Side-chain preferences of an antibody against a Citrobacter LysR family regulator

The antibody covers a mostly helical surface of a LysR family transcriptional regulator from Citrobacter. Its heavy chain lies across the target's N-terminal helices and reaches a long later helix, which the light chain also meets. All structures and effects reported here are computed, not measured.

Target: MNISINNILVFAAVMNTGGIVSASYYMNCSPSAVSLSLKKFCTCFPEKLFSREGRCLIPTEEAQLLYNDISPAIRNLLYAMTSSTDISSTAVEQIS

Starting antibody, numbered sequentially along each chain: VH: EVQLVESGGGLVQPGGSLRLSCAASGYTFTSHQINWVRQAPGKGLEWVGWILPSTGLTTYAADFKRRFTFSLDTSKSTAYLQMNSLRAEDTAVYYCAKALLLPFGFPSGFDVWGQGTLVTVSS VL: DIQMTQSPSSLSASVGDRVTITCSASQDIYYDLNWYQQKPGKAPKVLIYFARKLFSGVPSRFSGSGSGTDFTLTISSLQPEDFATYYCQQDFGNIPTFGQGTKVEIK

Co-folded model of the target and the binder:
Amino acid sequence: MNISINNILVFAAVMNTGGIVSASYYMNCSPSAVSLSLKKFCTCFPEKLFSREGRCLIPTEEAQLLYNDISPAIRNLLYAMTSSTDISSTAVEQIS
Amino acid sequence: EVQLVESGGGLVQPGGSLRLSCAASGYTFTSHQINWVRQAPGKGLEWVGWILPSTGLTTYAADFKRRFTFSLDTSKSTAYLQMNSLRAEDTAVYYCAKALLLPFGFPSGFDVWGQGTLVTVSS
Amino acid sequence: DIQMTQSPSSLSASVGDRVTITCSASQDIYYDLNWYQQKPGKAPKVLIYFARKLFSGVPSRFSGSGSGTDFTLTISSLQPEDFATYYCQQDFGNIPTFGQGTKVEIK
Repeated sequence: MNISINNILVFAAVMNTGGIVSASYYMNCSPSAVSLSLKKFCTCFPEKLFSREGRCLIPTEEAQLLYNDISPAIRNLLYAMTSSTDISSTAVEQIS
Repeated sequence: EVQLVESGGGLVQPGGSLRLSCAASGYTFTSHQINWVRQAPGKGLEWVGWILPSTGLTTYAADFKRRFTFSLDTSKSTAYLQMNSLRAEDTAVYYCAKALLLPFGFPSGFDVWGQGTLVTVSS
Repeated sequence: DIQMTQSPSSLSASVGDRVTITCSASQDIYYDLNWYQQKPGKAPKVLIYFARKLFSGVPSRFSGSGSGTDFTLTISSLQPEDFATYYCQQDFGNIPTFGQGTKVEIK
């Protein structure tokens, strides 16, 4: 399995926000970059993770189960990075 | 101003049904989970479930899966909680709440709550 | 479901006291813990999220600490407006759960 951290974060952002366009806002990248990264993520799993209903991208039960397993790990990584940046953020505020 | 307003509470007999509304304003309705939390008189907080308006995805606490159903009217930025087969223990104030979003859209604590709507189930 | 246990169930304190409230999880929840304040007849309001991050507009006398299974909410110098019930809530599992609450009363 060859999955980049960026592909994992894009999957999580799509699950969190419900769409490619909304996820692109939180990823600070283009909708096409989100779509490409999501496609790459999905090819790593034998199960179908999304279906289309009209123009809507709908997560499958498999996607929800996968999201439930990985989202806590990402949230705790964000906590660790935020703890590191708290000191940095204070220093930046004082300089500016 | 971000605001959530619940309505539809009232007195209902055991076995009855009631639909609650949660009207949202001041933020992007479709990108945030709407969480339902209830509080029985003199008791603590109990999470009921959530709905994500953009997908219609839902999650319910085990005790409510069979009797409670979430739905939406996105044109009105409104979420609904349909409660069926009501019991005396369902008597509570029902809140809707919006989650705070962390980077990459992760939900965290409930940063905005409605005022609550009281449901009383008694004969 | 992940069980959250608060201690104490209630406490009496005077203005100016340092107050600590603990919350224990039935399994490791890392840092996925929030704290809320609720006054009678009002909706809860978030104080602390992500174990220690202070929500916007919340006074700095409130602080959160801990990780894993054991967490603490601290009020460094209790004020009259702090007499309320406090709840912890975990975000680690699929099903968020609340502690039973801690009522802080005037002594």

The first mutant is light Y30->Q/D32->S. Y30 rests against target N76, and D32 forms a salt bridge with target R75. Predicted affinity is essentially unchanged. S32 hydrogen-bonds to R75, which may compensate for the lost charge pair. The starting antibody remains the best design so far.

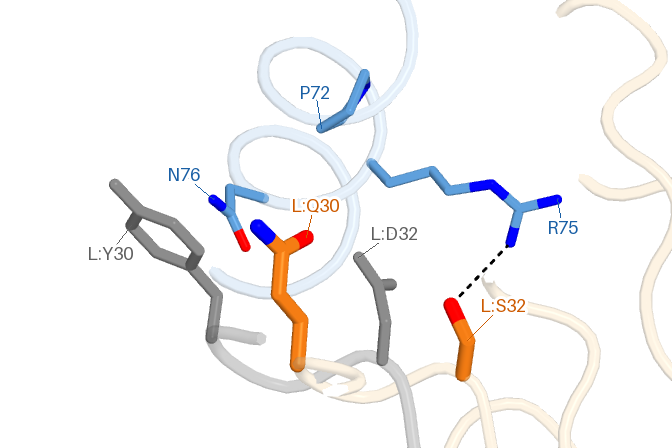
Light Y30->Q/D32->S near target P72, R75 and N76, with old side chains gray, new ones orange and target residues blue. Dashes in these pictures mark polar contacts in a single prediction; the text follows the consensus of the predictions, so the two can differ.

Heavy L52->S/L102->F replaces leucines that graze target N16 and G18, and target R75, respectively. The pair is predicted to diminish binding greatly. No reliable complex emerges, and such faint original contacts do not explain why.

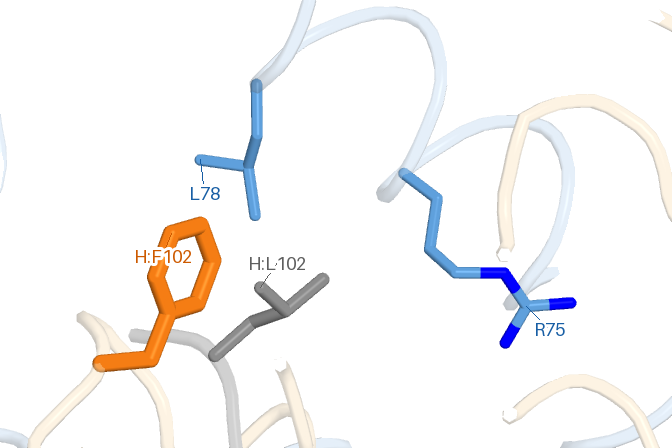
Heavy L102->F beside target R75 and L78.

Heavy L102->F/F106->W is combined with light Y31->Q/D32->V. F106 sits among target A12, N16, Y67, S71, I74, R75 and L78, Y31 touches target Y79, and L102 and D32 meet R75. This mutant comes out far behind in the prediction. Its placement is uncertain; tryptophan may overfill the pocket, and valine cannot pair with arginine.

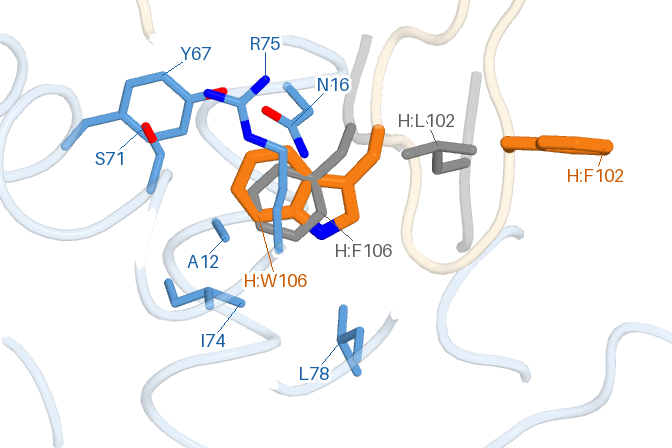
Heavy F106->W/L102->F among target A12, N16, Y67, S71, I74, R75 and L78.

Heavy F106->Y, in that pocket, accompanies light D32->Q/F50->L/R52->Y. Besides D32's salt bridge, these swaps involve F50, against target R75, L78 and Y79, and R52, hydrogen-bonded to target Y79 and S83. Predicted affinity is much lower. Y106 stays in the pocket and hydrogen-bonds to S71, but the salt bridge disappears and L50 reaches only Y79. The light-chain losses may therefore matter more than the added hydroxyl.

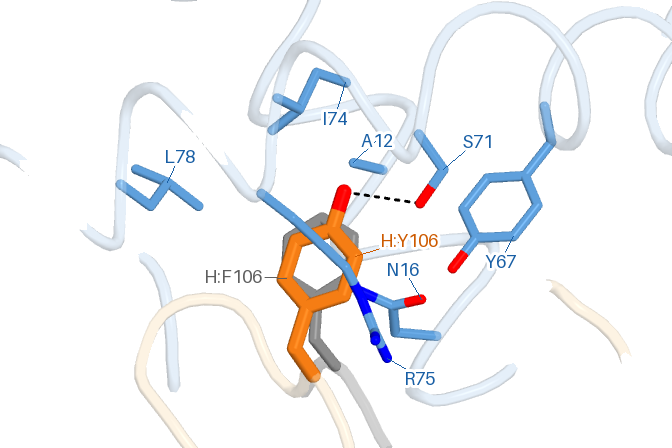
Heavy F106->Y with target A12, N16, Y67, S71, I74, R75 and L78.

In heavy S31->F/L57->Y/L101->K/S108->I, the old residues respectively brush target T17 and S22, contact P59, contact Y26 and skim R75. The prediction stays level. F31 reaches target S22, Y25 and I95, Y57 meets Q64, and K101 hydrogen-bonds to the N16 backbone, so extra contacts need not bring a gain.

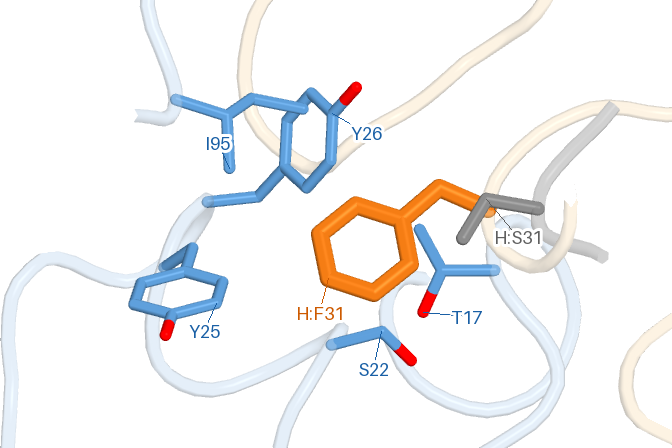
Heavy S31->F near target T17, S22, Y25, Y26 and I95.

Heavy L52->M/L102->I revisits the leucines near target N16, G18 and R75. It is expected to make little difference. M52 leans on target T17 and I102 grazes L78, suggesting that these similarly sized nonpolar residues fit acceptably.

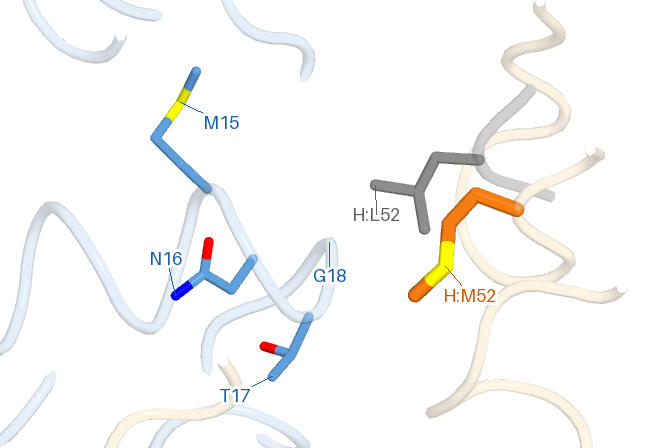
Heavy L52->M beside target M15, N16, T17 and G18.

Next comes heavy L57->M/F104->L/G105->R with light R52->K. L57 touches target P59, F104 nestles against L9, M27 and L78, G105 lies near N16, T17 and Y26, and R52 bonds to Y79 and S83. The set is expected to hurt. R105 hydrogen-bonds to Y26, but the antibody shifts, L104 loses M27, K52 makes no hydrogen bonds, and heavy P107 loses its backbone bond to R75. The heavy CDR3 loop may be seated less well.

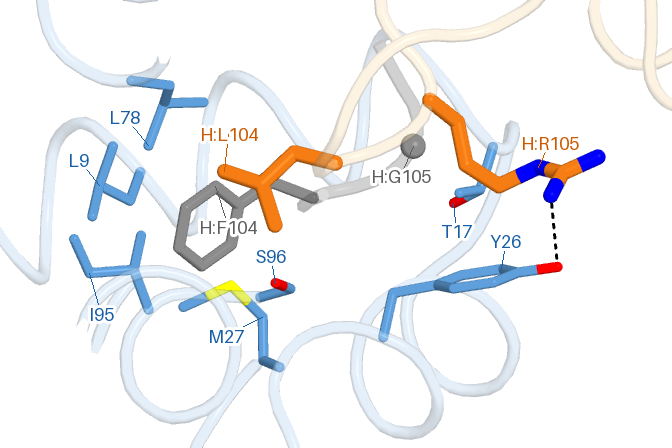
Heavy F104->L/G105->R with target L9, T17, Y26, M27, L78 and I95.

Light Y30->F/F92->I alters rings touching target N76 and P72, respectively. The mutant comes out about even in the prediction. F30 keeps N76 while I92 has no lasting contact, so the P72 contact appears dispensable.

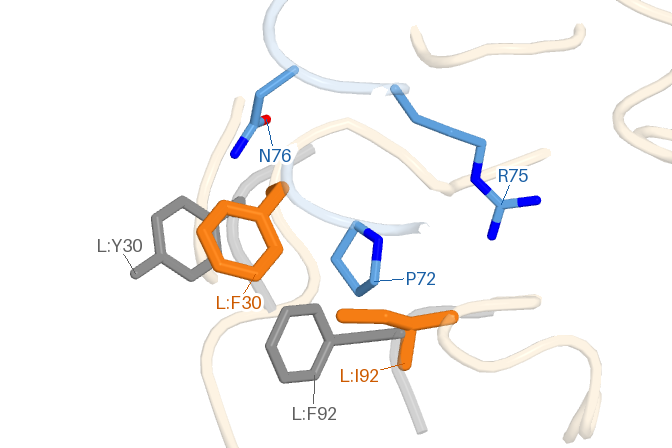
Light Y30->F/F92->I near target P72, R75 and N76.

Heavy T55->S joins light D32->E/A51->V/K53->L. T55 touches target G18, D32 pairs with R75, A51 has no steady partner and K53 meets T82. Together they are predicted to boost binding, and all four carry forward into the new best design so far. E32 keeps the salt bridge and also lies along R75, V51 reaches target Y79, and S55 and L53 retain the old contacts. Light F50 and R52 also gain T82. A closer fit along this helix is plausible, though no swap can be credited individually.

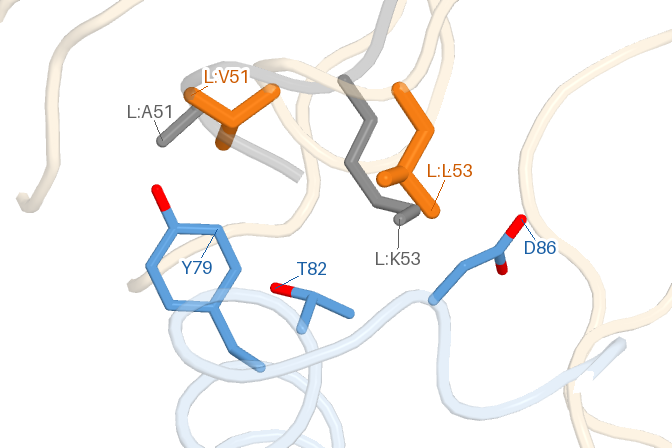
Light K53->L/A51->V beside target Y79, T82 and D86.

On this background, heavy L52->M is paired with light R52->I. L52 now touches target T17, and R52 hydrogen-bonds to target Y79 and T82. Predicted affinity is lower. I52 still touches Y79 but cannot make those bonds, and light V51 loses Y79. Because heavy M52 was tolerated earlier, losing the arginine is the likelier cause.

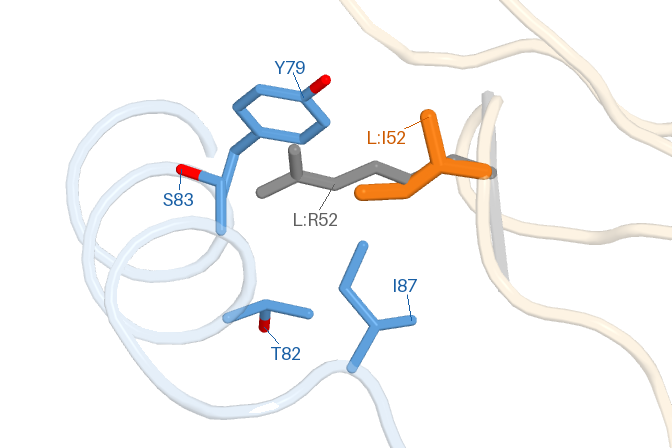
Light R52->I near target Y79, T82, S83 and I87.

Heavy F106->W/P107->K comes with light Y30->R/F50->L. F106 fills its pocket, P107's backbone bonds to target R75, Y30 brushes N76, and F50 spans R75, L78, Y79 and T82. The combination is expected to hurt badly. The complex cannot be placed with confidence, perhaps because of pocket crowding and added positive charge near R75.

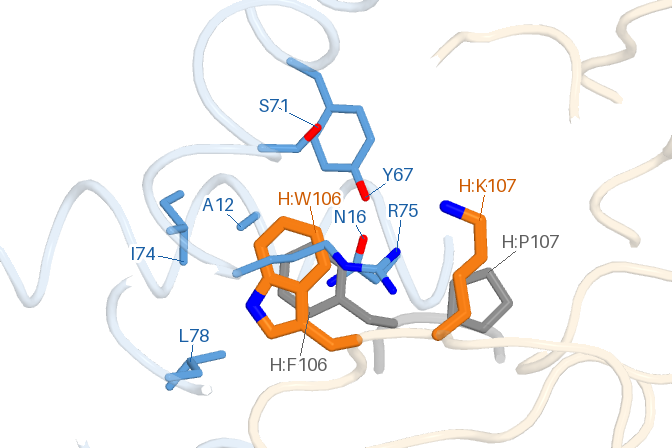
Heavy F106->W/P107->K among target A12, N16, Y67, S71, I74, R75 and L78.

Another mutant combines heavy L52->I/S54->N/G105->Y with light Y31->M. L52 touches target T17, S54 bonds to its backbone, G105 skims N16, T17 and Y26, and Y31 contacts N76 and Y79. It falls far behind in the prediction. No dependable structure results, but tyrosine may be too bulky for the glycine's place.

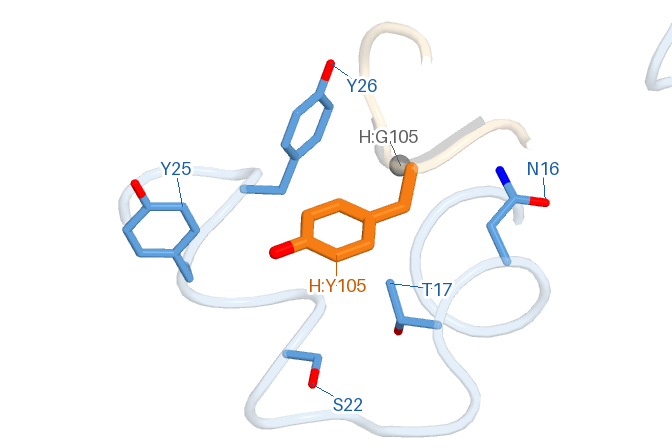
Heavy G105->Y near target N16, T17, S22, Y25 and Y26.

Heavy G105->Q with light Y31->I changes just the glycine beside target N16, T17 and Y26 and the tyrosine against N76 and Y79. Predicted affinity drops sharply. Again the binding position is unresolved. The heavy loop may need glycine's compactness or flexibility, the light chain may need its ring, or both.

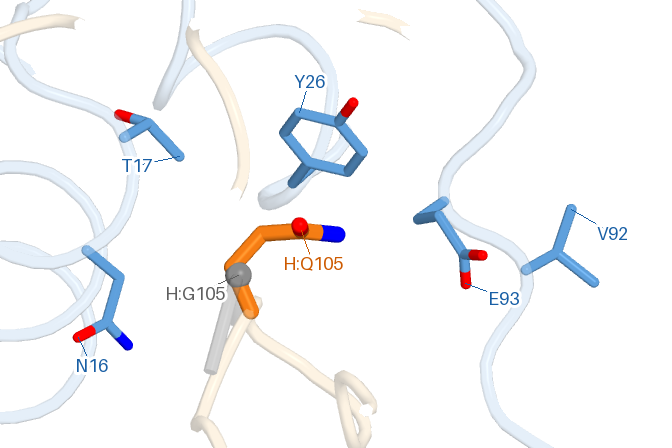
Heavy G105->Q with target N16, T17, Y26, V92 and E93.

Heavy S54->G with light P96->A replaces a serine bonded to the target T17 backbone and a proline with no steady target contact. The pair is expected to help, and both swaps enter the best design so far. G54 gives up that bond and only grazes target G18, while heavy S31 gains a hydrogen bond to target S22. The loops may settle more comfortably, but the contacts leave the cause unclear.

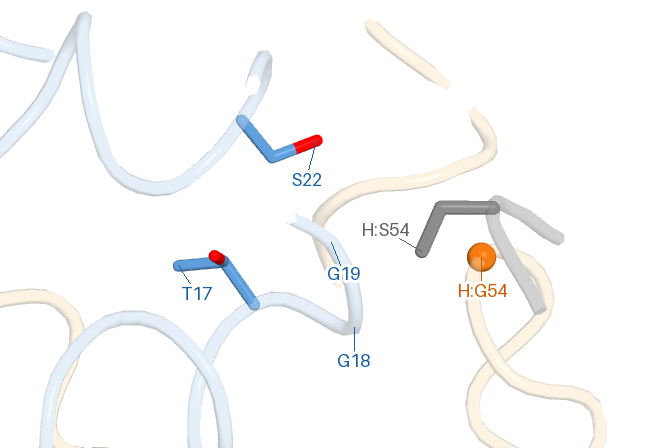
Heavy S54->G beside target T17, G18, G19 and S22.

Heavy L57->V with light F92->Y alters residues now touching target Q64 and P72, respectively. Predicted binding holds steady. V57 meets target P59 instead and Y92 keeps P72, consistent with tolerant edge positions.

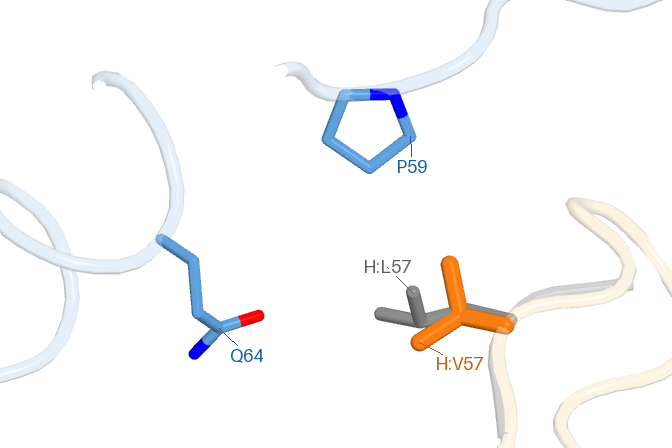
Heavy L57->V near target P59 and Q64.

Heavy L57->N/L102->A/P107->R is combined with light Y31->M. The old residues respectively touch target Q64, graze R75, bond to R75 through the backbone, and contact N76 and Y79. The set is predicted to diminish binding severely. R107 keeps the backbone bond, but the antibody shifts, N57 loses contact and M31 loses Y79. Light F50 and V51 also lose L78 and Y79, respectively, suggesting a disturbed fit along the helix.

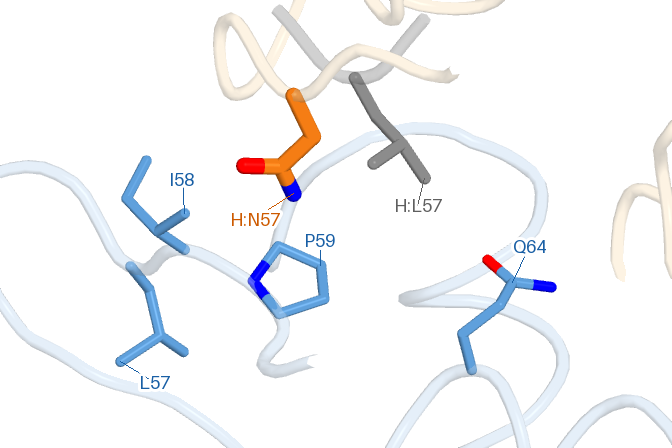
Heavy L57->N beside target L57, I58, P59 and Q64.

The best design overall carries heavy S54->G/T55->S and light D32->E/A51->V/K53->L/P96->A. It comes out far ahead of the starting antibody in the prediction, with a confidently modelled interface.

Final antibody: VH: EVQLVESGGGLVQPGGSLRLSCAASGYTFTSHQINWVRQAPGKGLEWVGWILPGSGLTTYAADFKRRFTFSLDTSKSTAYLQMNSLRAEDTAVYYCAKALLLPFGFPSGFDVWGQGTLVTVSS VL: DIQMTQSPSSLSASVGDRVTITCSASQDIYYELNWYQQKPGKAPKVLIYFVRLLFSGVPSRFSGSGSGTDFTLTISSLQPEDFATYYCQQDFGNIATFGQGTKVEIK

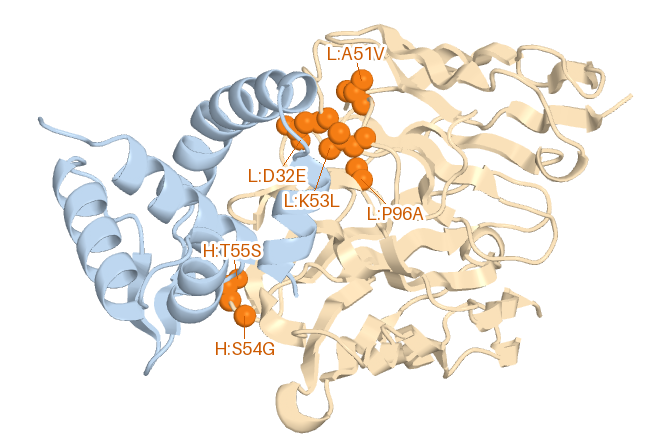
The whole final complex, with the target pale blue, the antibody pale orange and side chains that differ from the start as orange spheres.

The predictions favor a heavy CDR3 that keeps F104 against target L9, M27 and L78, glycine at 105, F106 in the pocket beside target Y67 and I74, and P107 next to R75. On the light chain, they favor glutamate at 32 for target R75, aromatic Y31 and F50 around Y79, nonpolar V51 and L53 beside Y79 and T82, and R52 to hydrogen-bond with both. Small residues at heavy 54 and 55 appear to suit the target's T17 and G18, while heavy 57 and light 30 and 92 accept some variety.

They disfavor side chains at heavy 105, larger rings at heavy 106, positive charge at heavy 107, and replacement of light Y31, F50 or R52. Because every mutant combines swaps, these preferences reflect patterns across mutants and not isolated effects.